Q: The target is a DUF6894 domain-containing protein from Rhizobium sp. NFR07.

Target sequence: MQIFHFNVIYPNKIIPDLEGSAFSDHADAQREAFRSLCSIVANDVEKGRRIEVRQIDVLAPDGSKLHSVTLAELITAVVPFDDDLFFSEVAEQLTRTGELDA

Starting minibinder: QTFEEAVEKMSLRQLNFELSGFLPVAELASVIIKYLKAAKAAGEDPEKLSKMIEKFEKAKSEHLKAISLIKKAIAKKQN

Computed backbone of the complex, before any changes:
């Protein structure tokens, strides 16, 4: 078991994970970061909010960055092989009715 | 080898790890589809939204198939 830290990255702030969580290995920690980012995005979409989160950084106990799970990685996981234009259209559609309309 | 063949060879640990990857994607796809259908019902660009919904519906279906195969393999190893 190793302690990993998961910092949530926004354009203008970082939400640090000071306590961390224990996982068997790096792959399990990366999967949790992936699941966590999916949850944040799904919650924003459900509530009609802009998706502002950029990524979750997975940090080793010594503070070194092992991996970053990005928003692009999530969209690609859902709808692979599409181009940047499709990604932009989906992102725009998901944010347009939130803060401005409700 | 096919995804089905690969799943049959995986350990319980590997199967649970794969399941943990497919489940959040299927859930995210479901939420996105619900949102897009609501926008379409409200009269937004129906051709563009129908194309988006179709792509997410297909992706969700594929993830649900993978989840079903993984769960079946898990059940088989627990018997």
């Amino acid at each position: 078991m190793q302690i990993f830290h998961f910092n949530v990255i926004y354009p203008n702030k970082i939400i640090p994970d000071l306590e961390g969580s224990a996982f068997s290995d790096h792959a399990d920690a990366q999967r949790e970061a992936f699941r966590s980012l999916c949850s944040i995005v799904a919650n924003d979409v459900e509530k009609g909010r802009r998706i502002e989160v950029r990524q979750i950084d997975v940090l080793a106990p010594d503070g070194s960055k092992l991996h970053s799970v990005t928003l692009a990685e999530l969209i690609t996981a859902v709808v692979p092989f599409d181009d940047d234009l499709f990604f932009s259209e989906v992102a725009e559609q998901l944010t347009r009715t939130g803060e401005l309309d409700a | 080898q096919t995804f089905e063949e690969a799943v049959e060879k995986m350990s319980l640990r590997q199967l649970n790890f794969e399941l943990s990857g497919f489940l959040p994607v299927a859930e995210l796809a479901s939420v996105i589809i619900k949102y897009l259908k609501a926008a379409k019902a409200a009269g937004e660009d129906p051709e563009k939204l129908s194309k988006m919904i179709e792509k997410f519906e297909k992706a969700k279906s594929e993830h649900l198939k993978a989840i079903s195969l993984i769960k079946k393999a898990i059940a088989k190893k627990q018997n």

A: The structures are models, so every effect on binding drawn from them is a prediction, not a measurement.

Q: What does L49K, in the binder's third helix, do?

A: Computed binding goes down sharply. Leu49 rests against the target's Gln93, and with lysine there the binder has no reliable placement. A charge is probably costly in this packed spot. The starting design remains the incumbent.

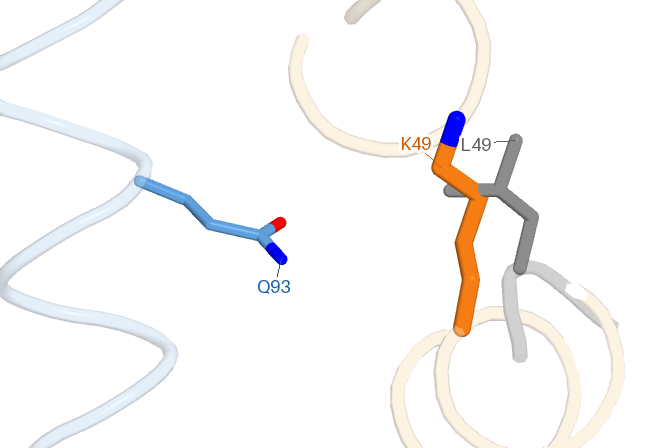
L49K near the target's Gln93, with the old side chain gray, the new one orange and target residues blue. Here and below, any dashes link polar atoms that lie close in one sampled model; the text goes by what most predictions agree on, which may be fewer bonds.

Q: And K51R with K55R, on the same helix?

A: This mutant comes out ahead in the prediction. Lys51 has no stable partner, whereas Arg51 forms a salt bridge with the target's Glu89. Arg55 gives up lysine's salt bridge to Asp82, but keeps touching Phe86, adds Val79 and hydrogen-bonds to the Pro80 backbone. Arginine's reach may help at either site, and both swaps enter the incumbent.

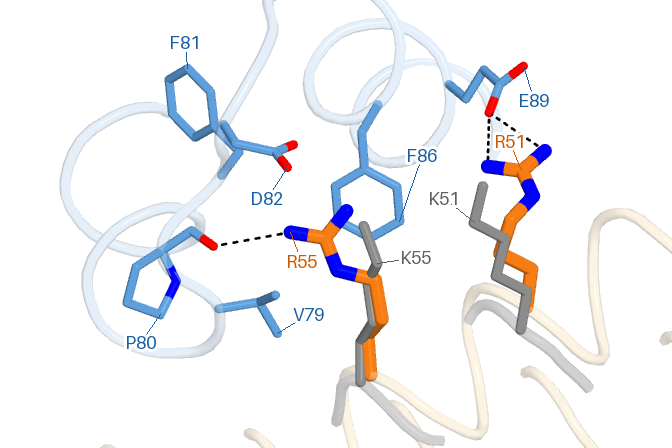
K51R and K55R with the target's Val79, Pro80, Asp82, Phe86 and Glu89.

Q: What about V31K, in the second helix?

A: Predicted affinity is higher. Val31 touches the target's Ala42, Val45 and Glu46. Lysine lets go of Val45 but adds a salt bridge to Glu46, plausibly suiting a patch where nonpolar surface meets an acid. Lys31 is carried forward.

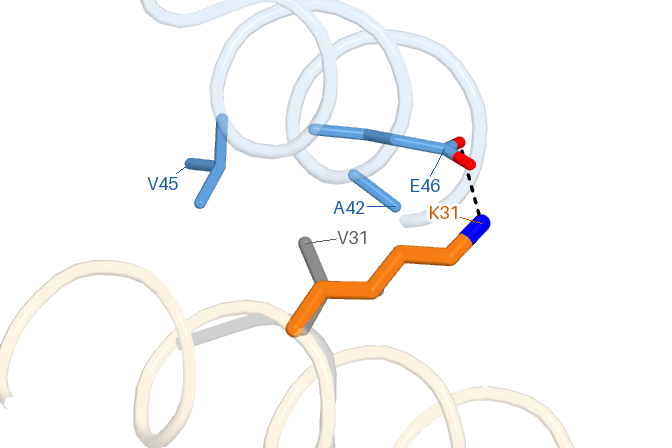
V31K with the target's Ala42, Val45 and Glu46.

Q: How does A39Y, further along that helix, compare?

A: It is a poorer predicted binder than the incumbent. Ala39 only grazes the target's Gln93, while tyrosine reaches Arg96 and Leu100. The binder's Glu44 meanwhile trades its hydrogen bond to Gln93 for a salt bridge with Arg96, a shift that may cost more than the ring adds.

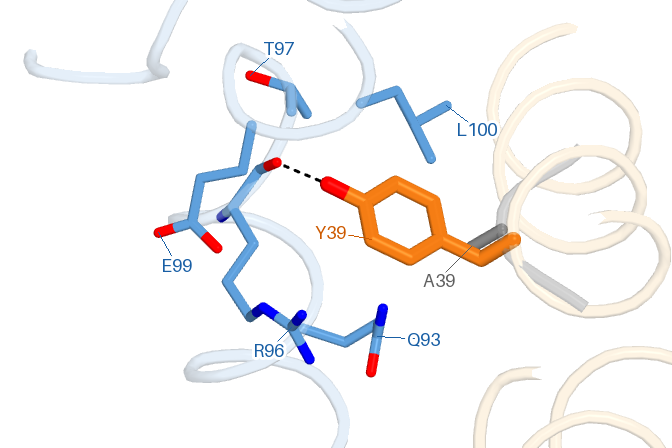
A39Y with the target's Gln93, Arg96 and Leu100.

Q: What happens with E44A, in the loop that follows?

A: The modelled interaction gets weaker. Alanine cannot make Glu44's hydrogen bond to the target's Gln93 and finds no lasting contact instead. That bond appears useful, so Glu44 stays.

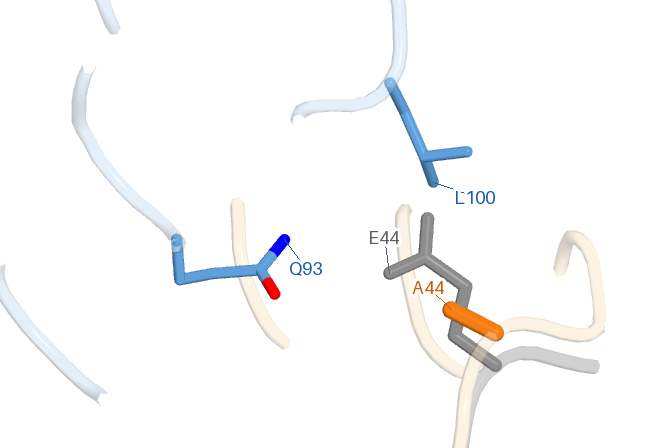
E44A with the target's Gln93 and Leu100.

Q: Suppose F17W in the second helix is paired with R55I?

A: The pair comes out far behind in the prediction. Tryptophan keeps Phe17's contacts with the target's Arg31 but moves from Ala27 to Asp28. Ile55 touches Val79 and Phe86, yet cannot make arginine's hydrogen bond to the Pro80 backbone. Either swap could be responsible, and neither is kept.

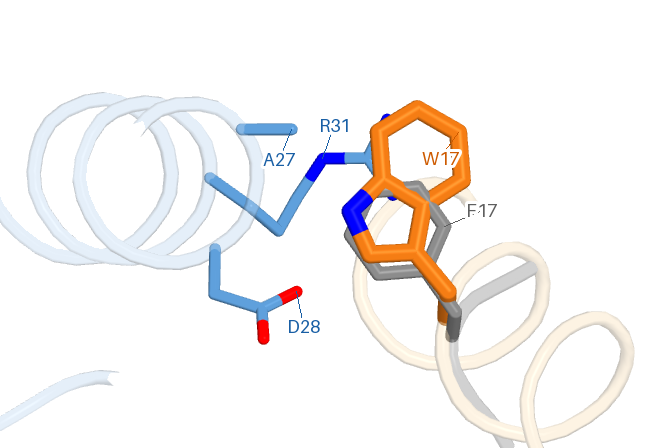
F17W with the target's Ala27, Asp28 and Arg31.

Q: And S20G together with K31A, both in the second helix?

A: Predicted affinity is lower. Glycine loses Ser20's hydrogen bond to the target's Arg31 and may loosen the helix. The binder's Ala31 touches Ala42, Val45 and Glu46 but forms no salt bridge, although its neighbor Lys34 now pairs with Glu46. The two effects cannot be separated, and the incumbent stands.

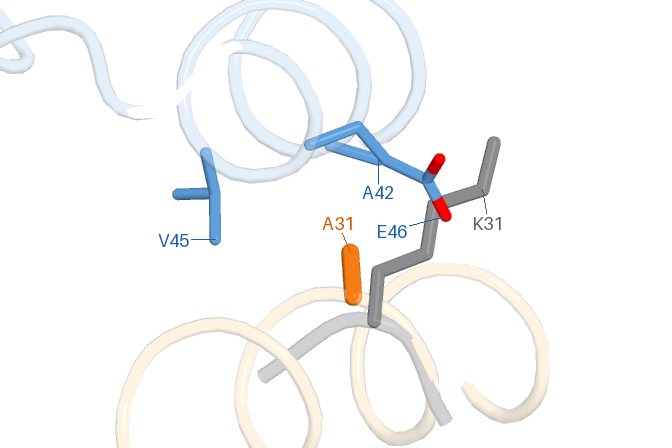
K31A with the target's Ala42, Val45 and Glu46.

Q: How does A59I fare in the third helix?

A: Computed binding drops steeply, and the model no longer settles on a bound arrangement. Ala59 sits against the target's Val79, probably leaving too little room for a branched side chain.

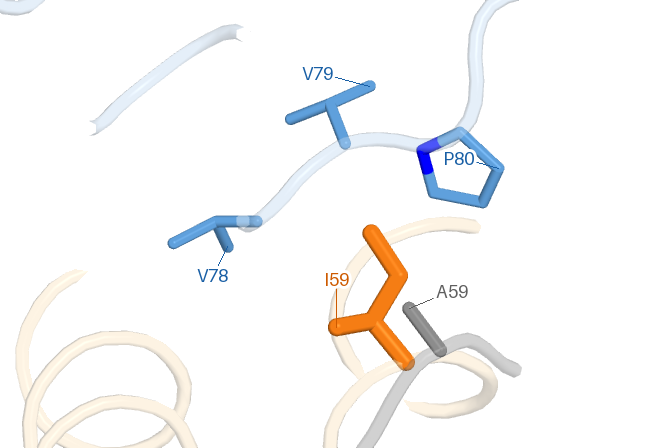
A59I with the target's Val78, Val79 and Pro80.

Q: What about L28Q plus I32Y, midway along the second helix?

A: The mutant is a much poorer predicted binder. The incumbent's Leu28 nestles among the target's Val41, Ala42, Leu74 and Val78, while Ile32 meets Val45 and Leu94. No dependable complex emerges after the swaps. A polar amide or a bulky ring could each disrupt this hydrophobic patch.

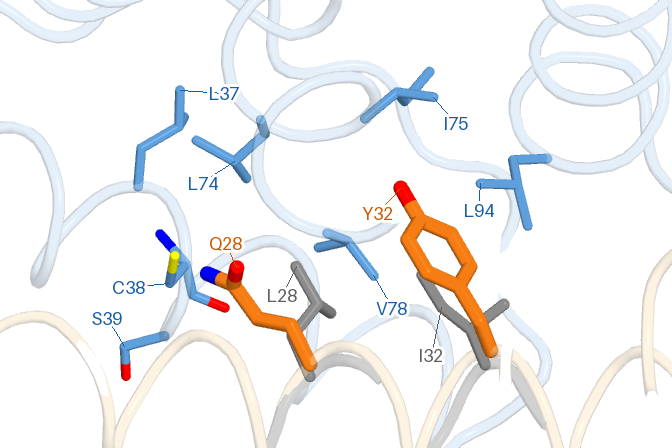
L28Q and I32Y laid onto the earlier design's pose, with the target's Cys38, Leu74, Val78 and Leu94.

Q: And L36K, one turn further on?

A: The modelled interaction gets far weaker, leaving the binder's position uncertain. Leu36 only brushes the target's Gln93, so lost contact hardly explains this. The leucine may instead support the packing of the binder's own helices.

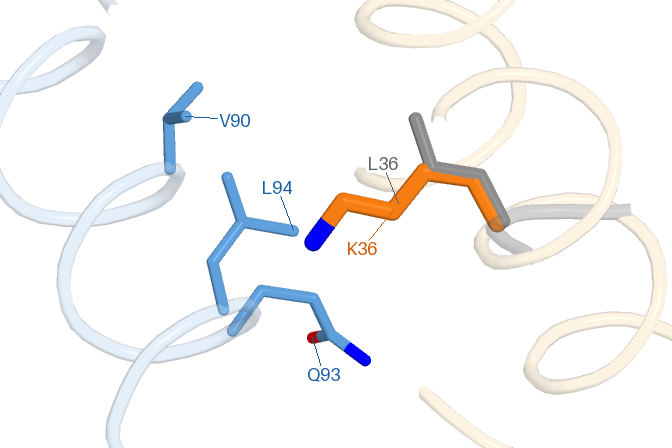
L36K laid onto the earlier design's pose, with the target's Val90, Gln93 and Leu94.

Q: What does V25M do in the second helix?

A: Computed binding goes up. Methionine touches the same target residues as valine, Phe34, Ala77 and Val78, and its flexible chain may fill the space between them better. The binder's His63 also gains a hydrogen bond to the Val78 backbone. This mutant becomes the incumbent.

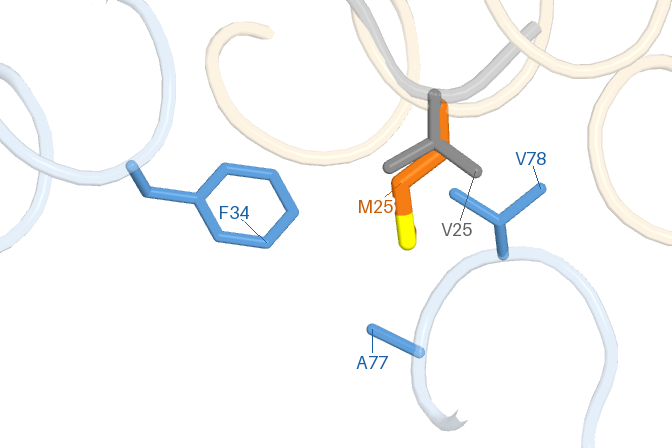
V25M with the target's Phe34, Ala77 and Val78.

Q: How about R55D?

A: Predicted affinity is much lower. In this incumbent Arg55 leans on the target's Phe86, whereas the aspartate mutant has no convincing binding mode. A short, negative side chain probably covers the ring poorly and may be repelled by the target's nearby Asp82.

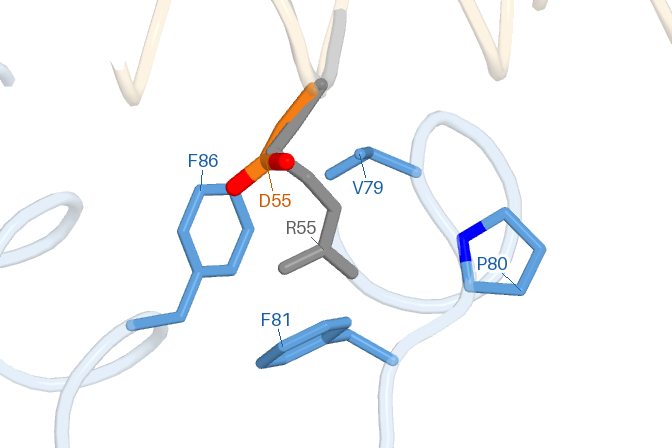
R55D laid onto the earlier design's pose, with the target's Val79, Pro80, Phe81 and Phe86.

Q: And K48H with R55F, both in the third helix?

A: This mutant falls well behind in the prediction. The incumbent's Lys48 lies against the target's Glu89 and hydrogen-bonds to Gln93, while Arg55 meets Phe86. With both replaced, the docking becomes unreliable. Losing positive charge opposite an acidic surface may matter, but neither swap can be singled out.

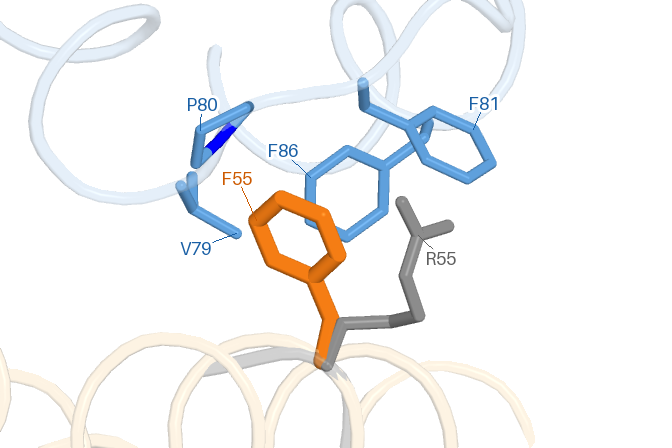
R55F laid onto the earlier design's pose, with the target's Val79, Pro80, Phe81 and Phe86.

Q: What comes of R13K, early in the second helix?

A: Computed binding is essentially unchanged. Arg13 forms salt bridges with the target's Asp25 and Asp28, while lysine holds neither consistently. These peripheral pairs apparently add little, perhaps because water competes for them. The incumbent keeps Arg13.

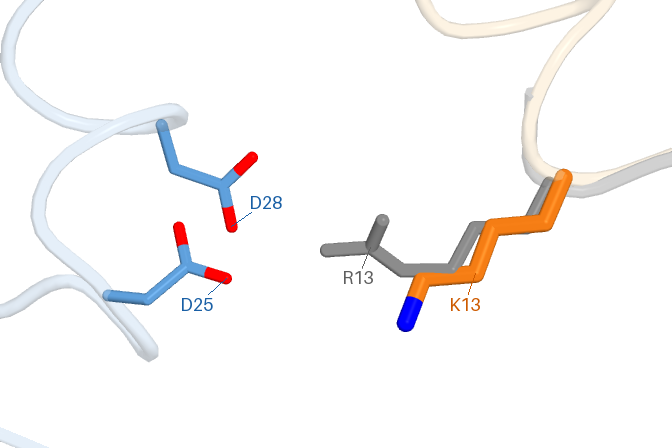
R13K with the target's Asp25 and Asp28.

Q: And E18R, on the same helix?

A: The modelled interaction weakens. Glu18 is in marginal contact with the target's Arg31, and arginine finds no regular partner. The binder's Arg13 loses its salt bridges and Phe17 leaves Ala27, though Arg55 gains a salt bridge to Asp83. Repulsion from the target's Arg31 may shift this end of the helix, so Glu18 stays.

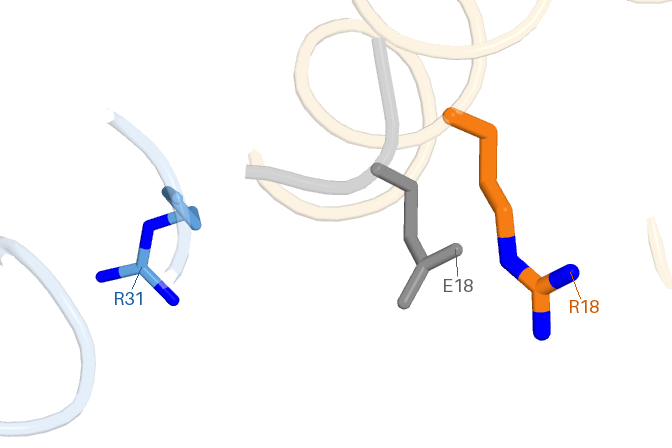
E18R with the target's Arg31.

Q: What about P24L with K31S, also in that helix?

A: Together they make a far poorer predicted binder. Pro24 fits against the target's Phe34, Arg35 and Cys38, but leucine misses Phe34. Ser31 touches Ala42 and Val45 without the salt bridge to Glu46, and the binder's Lys48 ends up near the like-charged Arg96. A changed helix shape, the lost salt bridge or both could be the cause.

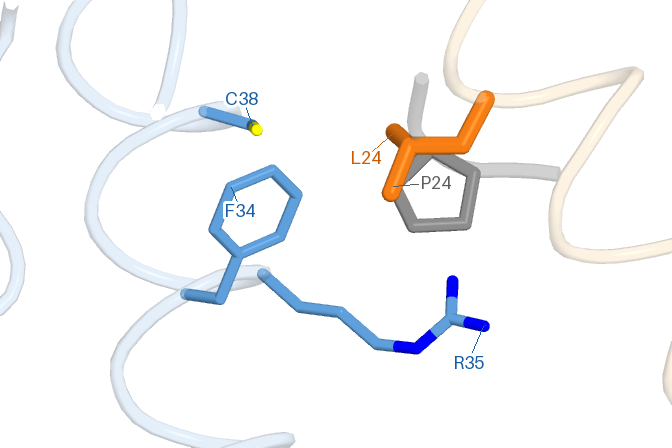
P24L with the target's Phe34, Arg35 and Cys38.

Q: How does M25Y compare?

A: Computed binding goes down a long way, and no trustworthy complex is modelled. The hollow formed by the target's Phe34, Ala77 and Val78 accepts valine and favors methionine, so tyrosine is probably too wide and rigid. Met25 is retained.

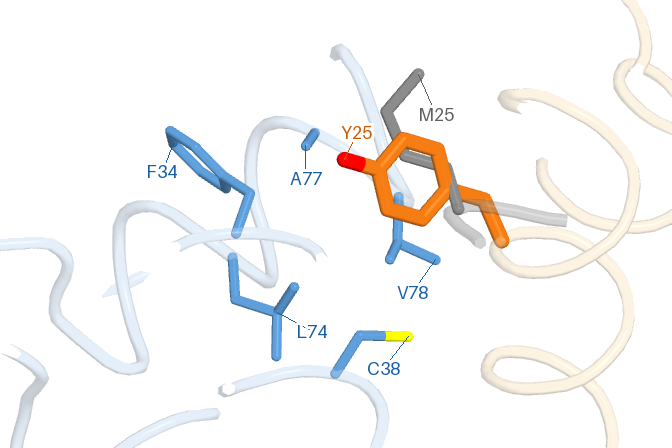
M25Y laid out with the target's Phe34, Ala77 and Val78.

Q: What if R55K restores the original lysine?

A: It comes out behind in the prediction. Both side chains touch the target's Phe86, so the contacts do not explain the gap, though arginine's flat tip may suit the ring better. This lone swap suggests that Arg55 contributed to the earlier paired gain.

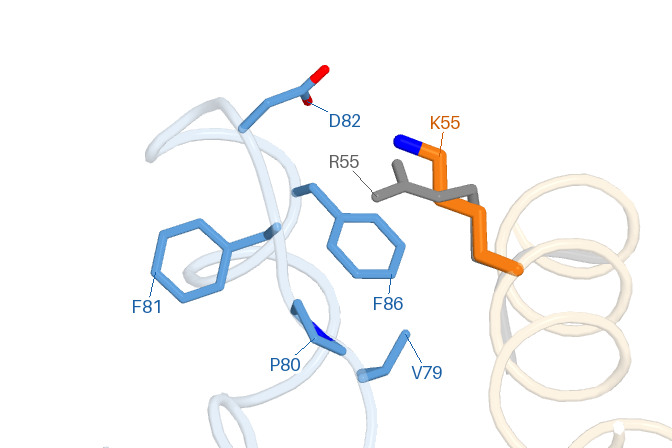
R55K with the target's Pro80, Asp82 and Phe86.

Q: And R51E?

A: Predicted affinity is far lower, with no well-defined bound position. Arg51 pairs with the target's Glu89, and glutamate presumably turns that attraction into repulsion. The incumbent is unchanged.

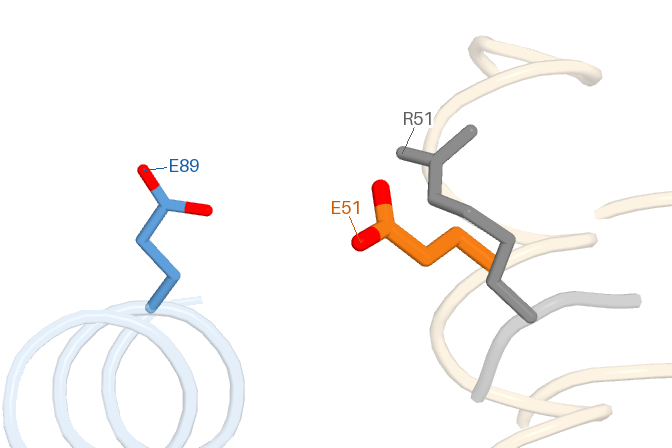
R51E with the target's Glu89.

Q: Which design is best overall?

A: The one carrying V25M, V31K, K51R and K55R. It is a far better predicted binder than the start, and its interface is modelled with confidence.

Final sequence: QTFEEAVEKMSLRQLNFELSGFLPMAELASKIIKYLKAAKAAGEDPEKLSRMIERFEKAKSEHLKAISLIKKAIAKKQN

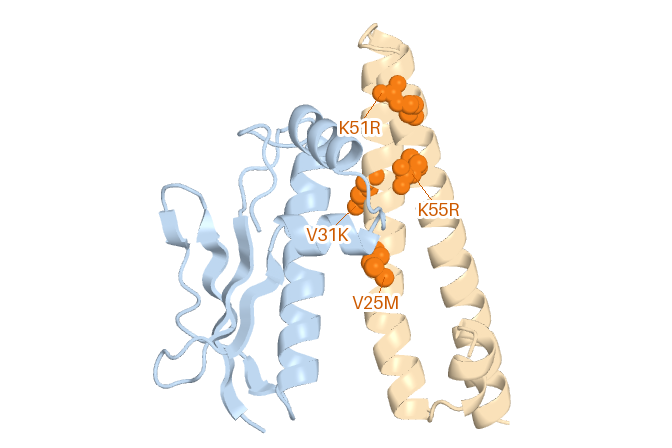
The final complex, with the target pale blue, the binder pale orange and the side chains that differ from the start as orange spheres.

Q: What does this target want from a binder?

A: The predictions favor a closely fitted hydrophobic center. The binder's Pro24, Met25, Leu28 and Ile32 cover the target's surface from Phe34 through Val78 to Leu94, with flexible methionine the best side chain tried at 25. Tyr35, Met52 and Phe56 extend this packing, though no swap tests them. Leucines at 36 and 49 and a small residue at 59 are preferred.

Around that center, the predictions favor long, positive side chains on the binder: Lys31 facing Glu46, Arg51 facing Glu89, and Arg55 over Phe86. Glu44's hydrogen bond to the target's Gln93 seems worth keeping, while Arg13's salt bridges look dispensable. The swaps to avoid are lysine at 36 or 49, added bulk at 39 or 59, tyrosine at 25, acids at 51 or 55, and arginine at 18, beside the target's own Arg31.